The target is a stress-response A/B barrel domain-containing protein, possibly one domain of it: MIRHLGGFKFKDETTPEQIRYCFSELRAMVGQLPGLLKIEHGPHKSDEGLDEGLEHVFCMTFDSFESRDAYLPHPIHMERVELFGLYLERAIVLDFEPTPECTAAL

The starting nanobody, numbered sequentially along the chain, is: QVQLQESGGGLVQAGGSLRLSCAASGRTDSILAMGWFRQAPGKEREFVAAVNWKSGITYYADSVKGRFTISRDNAKNTVFLQMNSLKPEDTAVYYCAGQVGDTSSGNRFDVLYWGKGTQVTVSS

Structure prediction before any mutation:
């Protein structure tokens, strides 16, 4: 399974209501995109100062790289790119596949 | 910082074909996807087709599947829409869209750029 994860910093003038709306629209993609299994997000909560100013974190889980690649040009995703573009100052996005040999768990 | 220029629109009879082109210029090294939307008078802009720039994976609106084909030429930064079996309801202004990972001033996740549009008219 593929993790598509990252962080956002919103513009200083962006309101908490606008941020909530952005994330509600992000969550609404679940069930509309083949192979998008889960979306998780939340405010950044660390005092370490190693965050590059990013304030919100997200993680999307795809069943395959093919599903992730189909997501990029999908109209539902493009609509969210346009929406977030009104309010974002900065973002970082990283993708990886956790494998059994790259996993430790209880 | 990306400019998109559509071409290839025109008048065609129902059942006919047209091929649209959209050339990207400017900072094209960060193109992630390109696609087509259309807008008929008095209607909302609607999705037509798109292609992932690196992988070549495509997505189509249900209304055009089997009739329209999107393709790209990465070397020329150009996306194409081959439109076959055209119907009067395909009449619209067709807009090229480019999804770009814009890193100029203030790291952005993605930015969506739009062309100026090209008219497609399908007569019965």
């Amino acid at each position: 399974m593929i993790r598509h994860l990252g962080g956002f910093k919103f513009k200083d003038e962006t309101t908490p209501e606008q941020i909530r709306y952005c994330f509600s629209e992000l969550r609404a993609m679940v069930g509309q995109l083949p192979g998008l299994l889960k979306i998780e997000h939340g405010p950044h909560k660390s005092d370490e100062g190693l965050d590059e100013g990013l304030e919100h974190v997200f993680c999307m889980t795809f069943d395959s790289f093919e599903s992730r690649d189909a997501y990029l040009p999908h109209p539902i995703h493009m609509e969210r790119v346009e929406l977030f573009g009104l309010y974002l100052e900065r973002a970082i996005v990283l993708d990886f596949e956790p494998t059994p040999e790259c996993t430790a768990a209880l | 910082q990306v400019q998109l220029q559509e071409s290839g629109g025109g008048l065609v009879q129902a059942g006919g074909s047209l091929r649209l082109s959209c050339a990207a210029s400017g900072r094209t090294d960060s193109i992630l996807a390109m696609g087509w939307f259309r807008q008929a008078p008095g209607k909302e802009r609607e999705f037509v087709a798109a292609v992932n720039w690196k992988s070549g994976i495509t997505y189509y609106a249900d209304s055009v599947k089997g009739r329209f084909t999107i393709s790209r030429d990465n070397a020329k930064n150009t996306v194409f829409l081959q439109m076959n079996s055209l119907k009067p309801e395909d009449t619209a202004v067709y807009y090229c869209a480019g999804q770009v990972g814009d890193t100029s001033s203030g790291n952005r996740f993605d930015v969506l750029y739009w062309g100026k549009g090209t008219q497609v008219t399908v007569s019965s």

All structures and binding effects here come from computation, and none has been measured.

## Mutant 1: three CDR3 positions

For p.Gly106Leu + p.Asn107Thr + p.Leu112Tyr, the predicted binding verdict is unfavorable. In the reference, for now the starting design, Gly106 grazes target Glu89, Asn107 rests on target Arg90 and forms a main-chain hydrogen bond with it, and Leu112 lies against target Met78. The mutant has no reliable docked model. Added bulk or branching could disturb the loop, but we cannot single out a culprit.

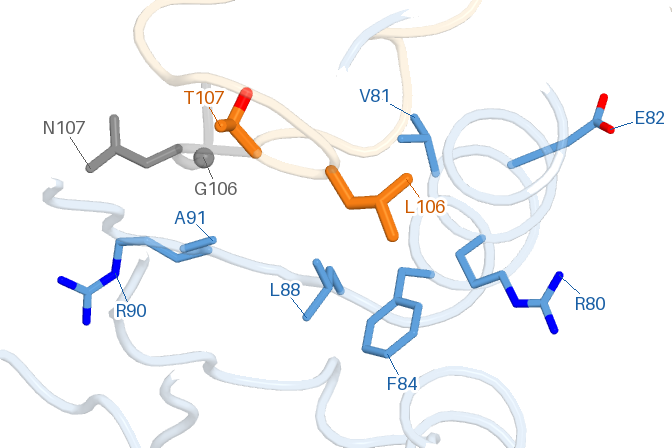
Binder p.Asn107Thr + p.Gly106Leu, overlaid on the earlier pose near target Leu88, Arg90 and Ala91, with old side chains gray, new ones orange and target residues blue. These views use one predicted model apiece and draw its polar contacts as dashes; the text counts only contacts that most of the models share.

## Mutant 2: Asn52 in CDR2

With p.Asn52Arg, the binder is predicted to bind more weakly than the reference. Asn52 hydrogen-bonds to the backbone of target Asp69 and sits against target Pro73. Arginine can also donate hydrogen bonds, but is probably too long for this spacing, and the complex becomes uncertain.

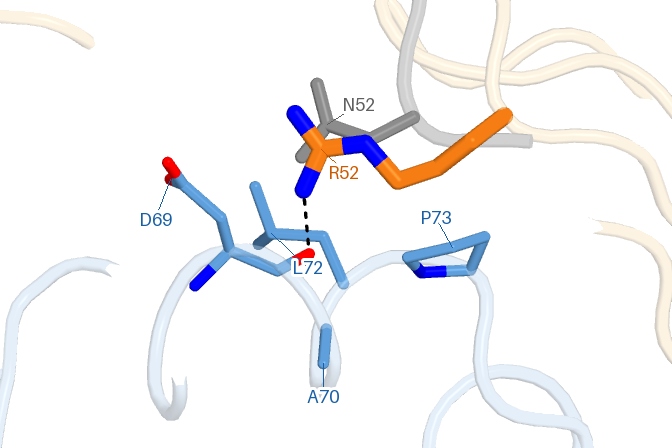
Binder p.Asn52Arg with target Asp69, Leu72 and Pro73.

## Mutant 3: Arg108 in CDR3

Adding p.Arg108Glu should leave predicted binding about the same. Arg108 only skims the target strand at Glu89, Arg90 and Ala91, and glutamate skims Arg90, Ala91 and Ile92. Elsewhere, binder Gln99 loses its packing on target Leu72. A charge reversal with so little effect suggests that this side chain contributes little. The reference stays.

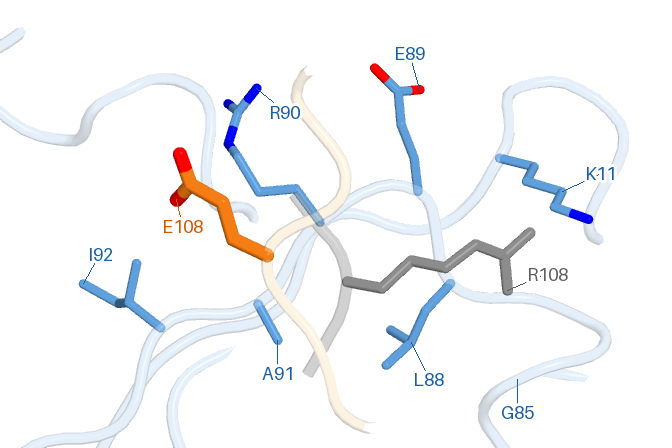
Binder p.Arg108Glu beside target Glu89, Arg90, Ala91 and Ile92.

## Mutant 4: Asn52 in CDR2

The p.Asn52Met variant, set against the reference, is a weaker predicted binder. Methionine could in principle pack on target Pro73, but it cannot replace the hydrogen bond from the asparagine amide to the target's Asp69 backbone. That may be why no convincing pose emerges.

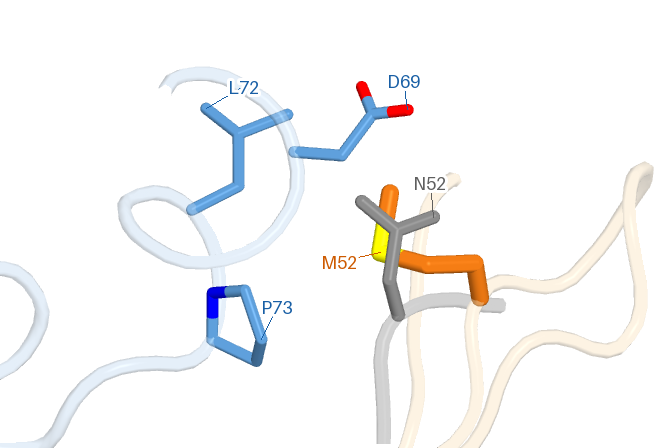
Binder p.Asn52Met with target Asp69, Leu72 and Pro73.

## Mutant 5: Ile57 in CDR2

Once p.Ile57Trp is introduced, the modelled interaction strengthens. Ile57 lies on the target helix at Glu66, Asp69 and Ala70, whereas tryptophan packs on just Asp69 and Ala70. Meanwhile, framework Arg45 of the binder gains a salt bridge to target Glu82. The benefit could come from the broad indole face or from a shift in how the whole binder sits. This mutant becomes the reference.

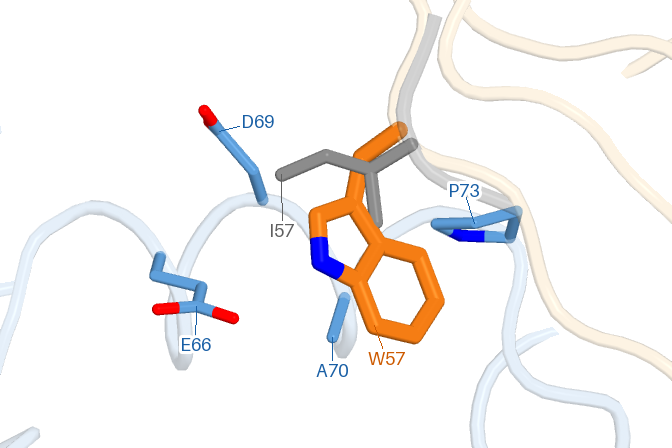
Binder p.Ile57Trp against target Glu66, Asp69 and Ala70.

## Mutant 6: Val51 in CDR2

For p.Val51Asp, the computed verdict is strongly unfavorable. Val51 hardly reaches target Pro73, so its contacts do not explain why the pose becomes unreliable. This position usually faces the nanobody core, and a buried carboxylate could unsettle the neighboring binder residues Ala50 and Asn52.

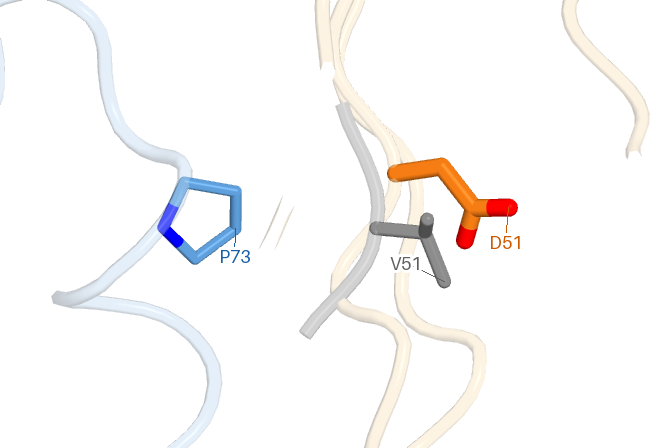
Binder p.Val51Asp near target Pro73.

## Mutant 7: Gln99 in CDR3

With p.Gln99Arg, the binder is expected to bind far more weakly than the reference. Gln99 lightly touches target Leu72, His77, Met78 and Val81, a mostly nonpolar patch. The arginine mutant cannot be placed with confidence, perhaps because a longer, charged side chain finds neither room nor a partner there.

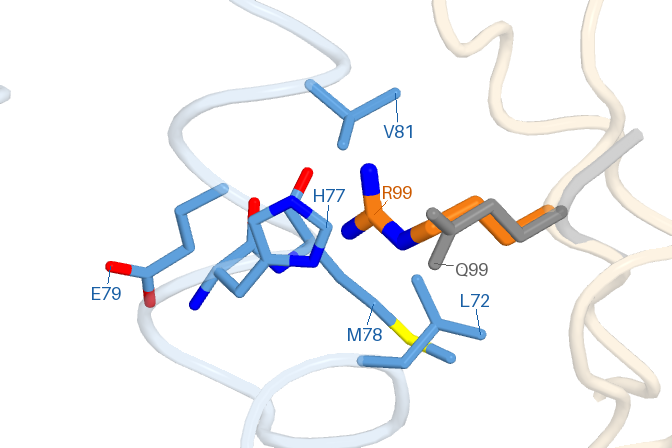
Binder p.Gln99Arg, overlaid on the earlier pose, near target Leu72, His77, Met78 and Val81.

## Mutant 8: CDR2 and CDR3 together

Adding p.Trp57Ser + p.Gln99Arg + p.Asp110Pro should make predicted binding much weaker. In the reference, Trp57 covers target Asp69 and Ala70, Gln99 borders the nonpolar patch, and Asp110 leans on target Val81. The mutant gives no dependable complex. Arg99 was already very costly alone, so this says little about the smaller serine or the rigid proline.

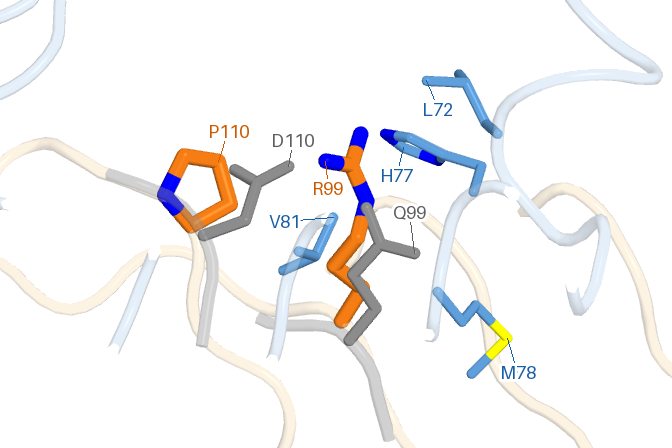
Binder p.Gln99Arg + p.Asp110Pro with target Leu72, His77, Met78 and Val81.

## Mutant 9: CDR1 and CDR2 together

The p.Leu32Arg + p.Asn52Ile + p.Ser55Tyr variant is a far weaker predicted binder than the reference. Leu32 brushes target Leu72, while Ser55 packs against target Asp69, whose backbone Asn52 hydrogen-bonds. The docking is now uncertain. Isoleucine cannot make that bond, which makes it a plausible suspect, but the two larger side chains may contribute.

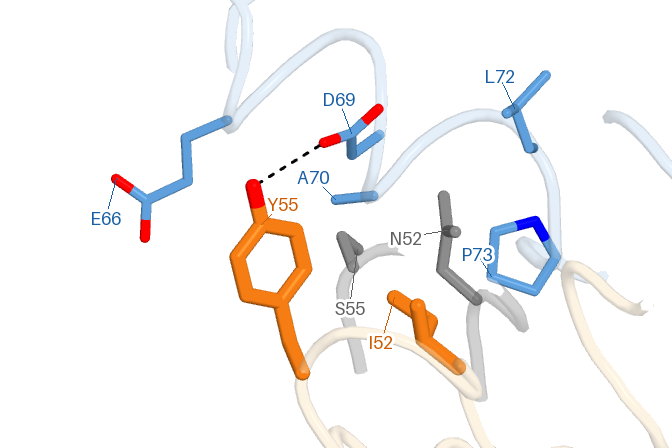
Binder p.Asn52Ile + p.Ser55Tyr near target Asp69, Ala70, Leu72 and Pro73.

## Mutant 10: Tyr59 in CDR2

Once p.Tyr59Thr is introduced, the modelled interaction persists essentially unaltered. Tyr59 hydrogen-bonds to target His74 and packs against His74 and Pro75. The shorter threonine makes only glancing contact with these and with target Ala70 and Pro73. The tyrosine's contacts look persuasive, yet they seem dispensable in this background. The reference keeps Tyr59.

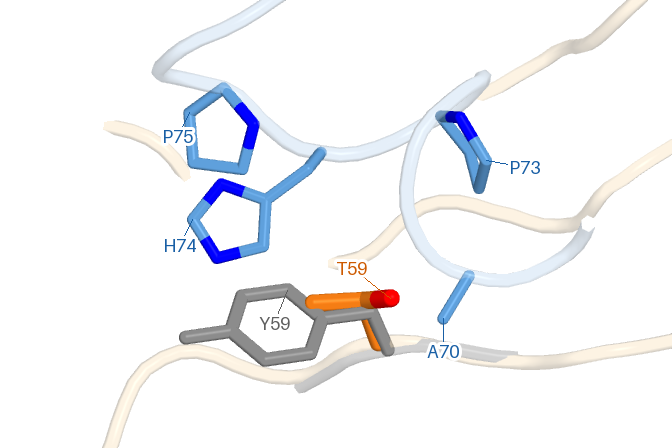
Binder p.Tyr59Thr beside target Pro73, His74 and Pro75.

## Mutant 11: Leu112 in CDR3

For p.Leu112Pro, the predicted verdict is strongly unfavorable. Leu112 makes a hydrophobic contact with target Met78, and with proline no credible pose remains. Proline has less reach, lacks a backbone NH and constrains the base of CDR3, any of which could matter.

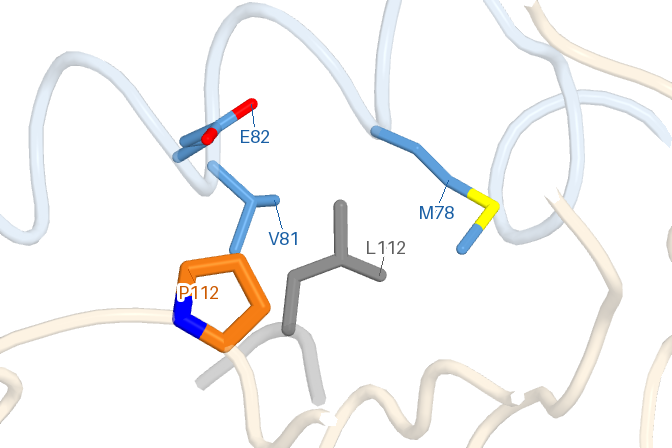
Binder p.Leu112Pro facing target Met78, Val81 and Glu82.

## Mutant 12: CDR2 and CDR3 together

With p.Tyr59Trp + p.Gly106Trp + p.Phe109Ile, the binder is predicted to bind more weakly than the reference. Trp59 still packs on target His74 and Pro75 but loses the hydrogen bond to His74. Trp106, like the glycine, only grazes target Arg90, and Ile109 meets target Leu88, Glu89 and Arg90 just as phenylalanine does. Threonine at 59 lost the same bond without penalty, so these contacts do not really explain the decline.

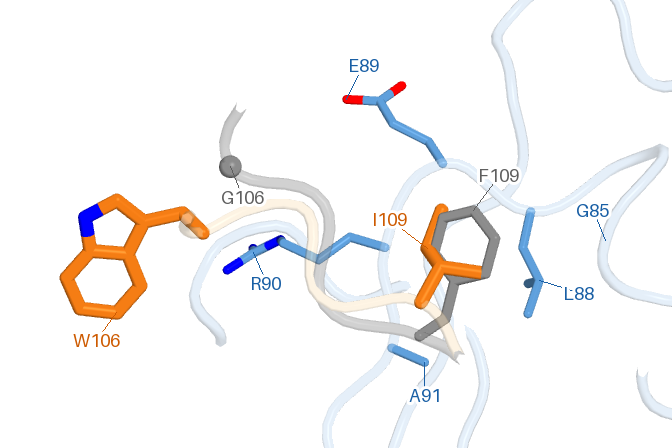
Binder p.Phe109Ile + p.Gly106Trp along target Leu88, Glu89 and Arg90.

## Mutant 13: Gln99 in CDR3

Adding p.Gln99Trp should make computed binding much weaker. Tryptophan might seem a good match for target Leu72, His77, Met78 and Val81, which glutamine touches only lightly, yet the complex loses definition. Since arginine fares as badly, limited space is a likelier common explanation than charge.

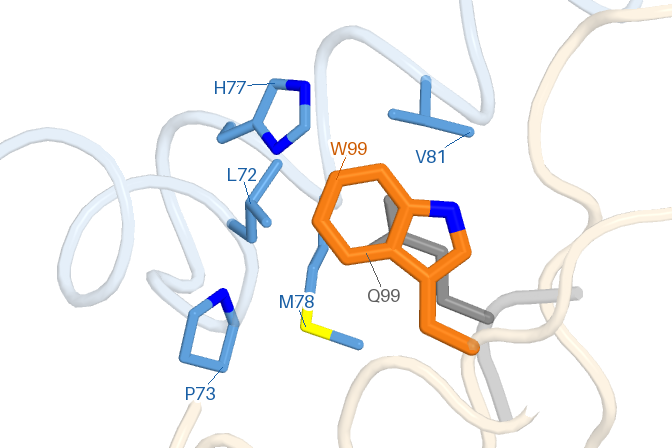
Binder p.Gln99Trp among target Leu72, His77, Met78 and Val81.

## Mutant 14: Val111 in CDR3

The p.Val111Pro variant, set against the reference, is a far stronger predicted binder. Valine scarcely touches target Val81, whereas proline settles against the target helix at Glu82 and Gly85, where the absence of a side chain leaves room for a ring.

The effect spreads along the loop. Binder Gln99 now packs on target Val81, and binder Asn107 gains a main-chain hydrogen bond to target Ala91 and packing on Ile92. The salt bridge from binder Arg45 to target Glu82 disappears, so it is evidently not essential. Proline probably holds CDR3 in a shape that fits both helix and strand. This mutant becomes the reference.

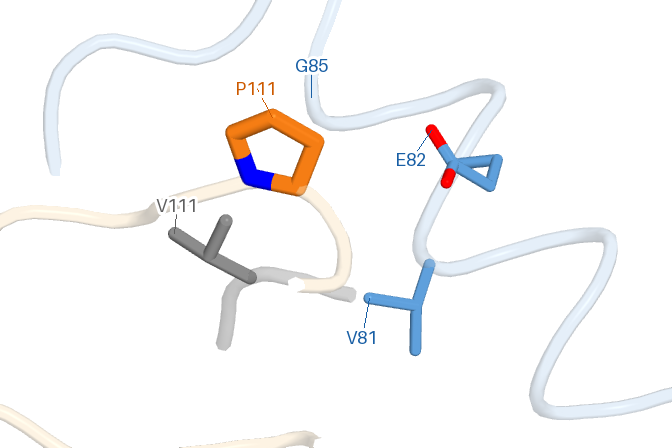
Binder p.Val111Pro against target Val81, Glu82 and Gly85.

## Mutant 15: Asn107 in CDR3

Once p.Asn107Phe is introduced, the modelled interaction weakens sharply. Asn107 pairs with the backbone of target Ala91 and rests on Ile92. Phenylalanine has the same main-chain atoms, yet yields no trustworthy pose. The pairing may depend on a local conformation or a close fit that asparagine allows.

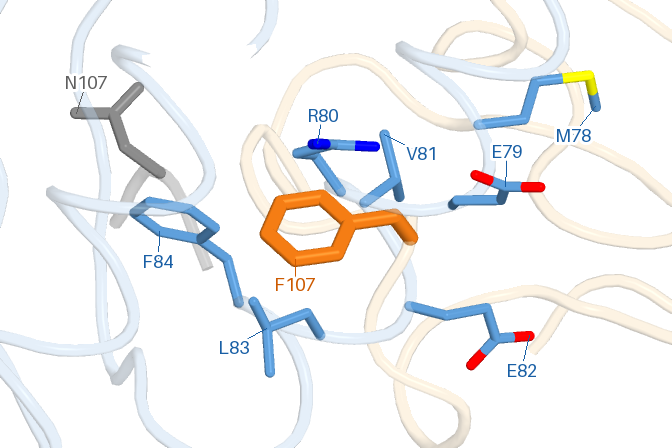
Binder p.Asn107Phe, overlaid on the earlier pose, with target residues Met78 through Phe84.

## Mutant 16: CDR2 and CDR3 together

For p.Ala50Thr + p.Asn52Ile + p.Arg108Lys, the computed verdict is strongly unfavorable. Ala50 sits against target Pro73, Asn52 bonds to the target's Asp69 backbone while packing on Leu72 and Pro73, and Arg108 skims target Glu89 and Arg90. The mutant's placement is unresolved. Position 108 tolerated a more drastic change earlier, so suspicion falls on the lost amide at 52 or crowding at 50, though neither is isolated.

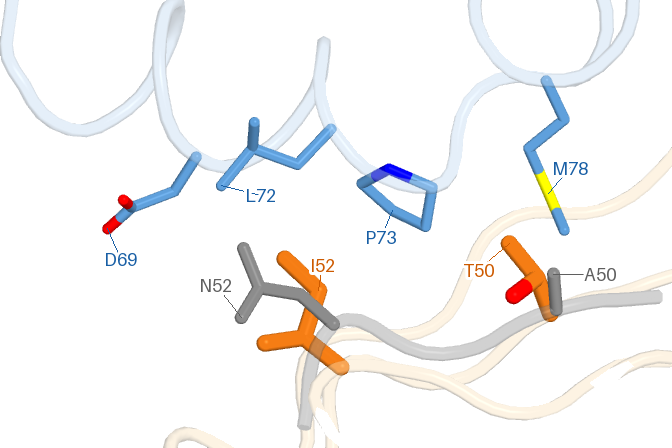
Binder p.Asn52Ile + p.Ala50Thr around target Asp69, Leu72, Pro73 and Met78.

## Mutant 17: CDR2 and CDR3 together

With p.Tyr59Phe + p.Gln99Met + p.Leu112Trp, the binder is expected to bind far more weakly than the reference. There, Tyr59 lies on target His74 and Pro75, Gln99 on target Val81, and Leu112 across target Met78, Val81 and Glu82. The mutant does not dock convincingly. Removing the tyrosine hydroxyl is a modest change, so I would suspect the two mutations facing the helix, without being able to separate them.

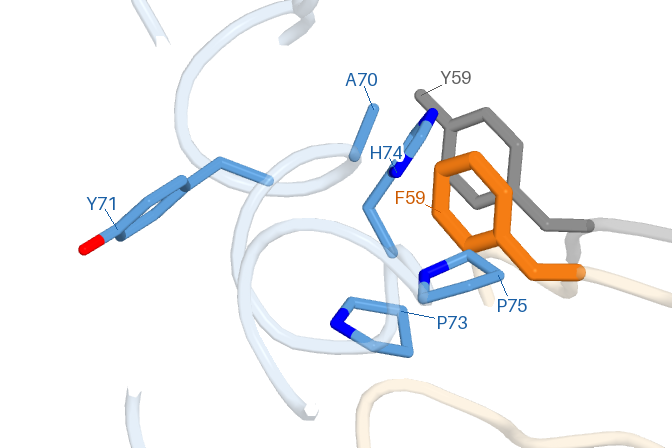
Binder p.Tyr59Phe beside target Pro73, His74 and Pro75.

## Mutant 18: Asn52 in CDR2

Adding p.Asn52Asp should make predicted binding much weaker. Aspartate still packs on target Pro73, but loses the Leu72 contact and the hydrogen bond to the Asp69 backbone, and puts a negative charge near that acidic residue. Farther away, binder Phe109 gains target Phe8 but gives up its packing on target Gly85 and Arg90 and its main-chain bond to Glu89. Aspartate is nearly the same shape as asparagine, so chemistry evidently matters here as well as size.

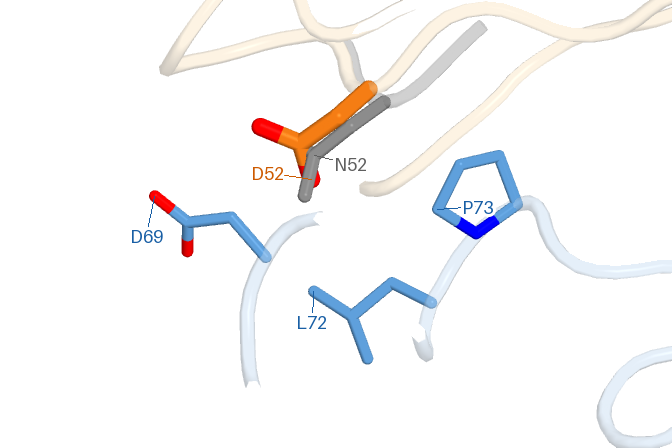
Binder p.Asn52Asp with target Asp69, Leu72 and Pro73.

## Mutant 19: CDR2 and CDR3 together

The p.Trp57Ile + p.Gly101Phe + p.Thr103Ser variant is a stronger predicted binder than the reference. The restored Ile57 packs on target Asp69 and Ala70, giving up the contact that tryptophan had by now made with Glu66. Phe101 just reaches target Ala91, where glycine made no steady contact, and neither threonine nor serine at 103 consistently touches the target. Binder Ala50 also gains packing on target Met78.

These small changes do not identify the source of the gain. Tryptophan outperformed isoleucine in the earlier background, so the reversion cannot simply be credited. All three mutations are kept.

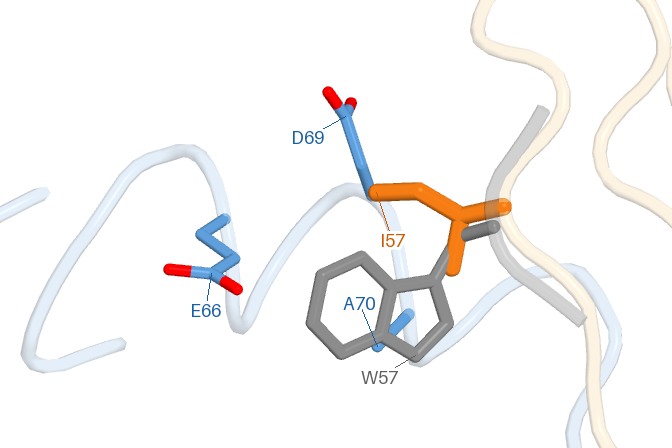
Binder p.Trp57Ile against target Glu66, Asp69 and Ala70.

## What this target wants

Mutant 19 is the best design overall, with a confidently modelled interface and far stronger predicted binding than the start. Its net changes are p.Gly101Phe + p.Thr103Ser + p.Val111Pro.

Its sequence is: QVQLQESGGGLVQAGGSLRLSCAASGRTDSILAMGWFRQAPGKEREFVAAVNWKSGITYYADSVKGRFTISRDNAKNTVFLQMNSLKPEDTAVYYCAGQVFDSSSGNRFDPLYWGKGTQVTVSS

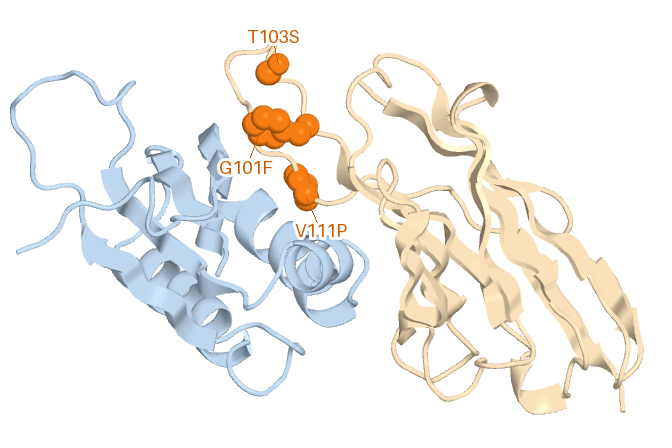
The whole final complex, with the target pale blue, the binder pale orange and side chains that differ from the start as orange spheres.

Around target Asp69 to Pro75, the predictions favor asparagine at binder position 52, a compact, neutral donor to the Asp69 backbone. Every replacement tried there, alone or in combination, fares worse. Small Ala50 fits against target Pro73 and Met78, and Phe47 covers target Pro75. There is more latitude at 57, where isoleucine or tryptophan provides a hydrophobic surface, and at 59, where threonine can stand in for tyrosine.

Along the target helix from Met78 to Gly85, they favor close, largely nonpolar packing. Binder Pro111 gives the clearest single gain, Leu112 and Phe37 cover target Met78, Gln99 meets target Val81, and Trp114 hydrogen-bonds to target Glu82. The adjoining target strand takes main-chain hydrogen bonds, at Ala91 from binder Asn107 and at Glu89 from binder Phe109, which also spreads over target Val81, Phe84 and Leu88. The framework aromatics were never mutated, so their roles rest on the modelled contacts alone.

The predictions argue against bulky side chains at binder positions 99 and 107, acidic ones at 51 and 52, and proline at 112, although proline is strongly favored just one residue earlier.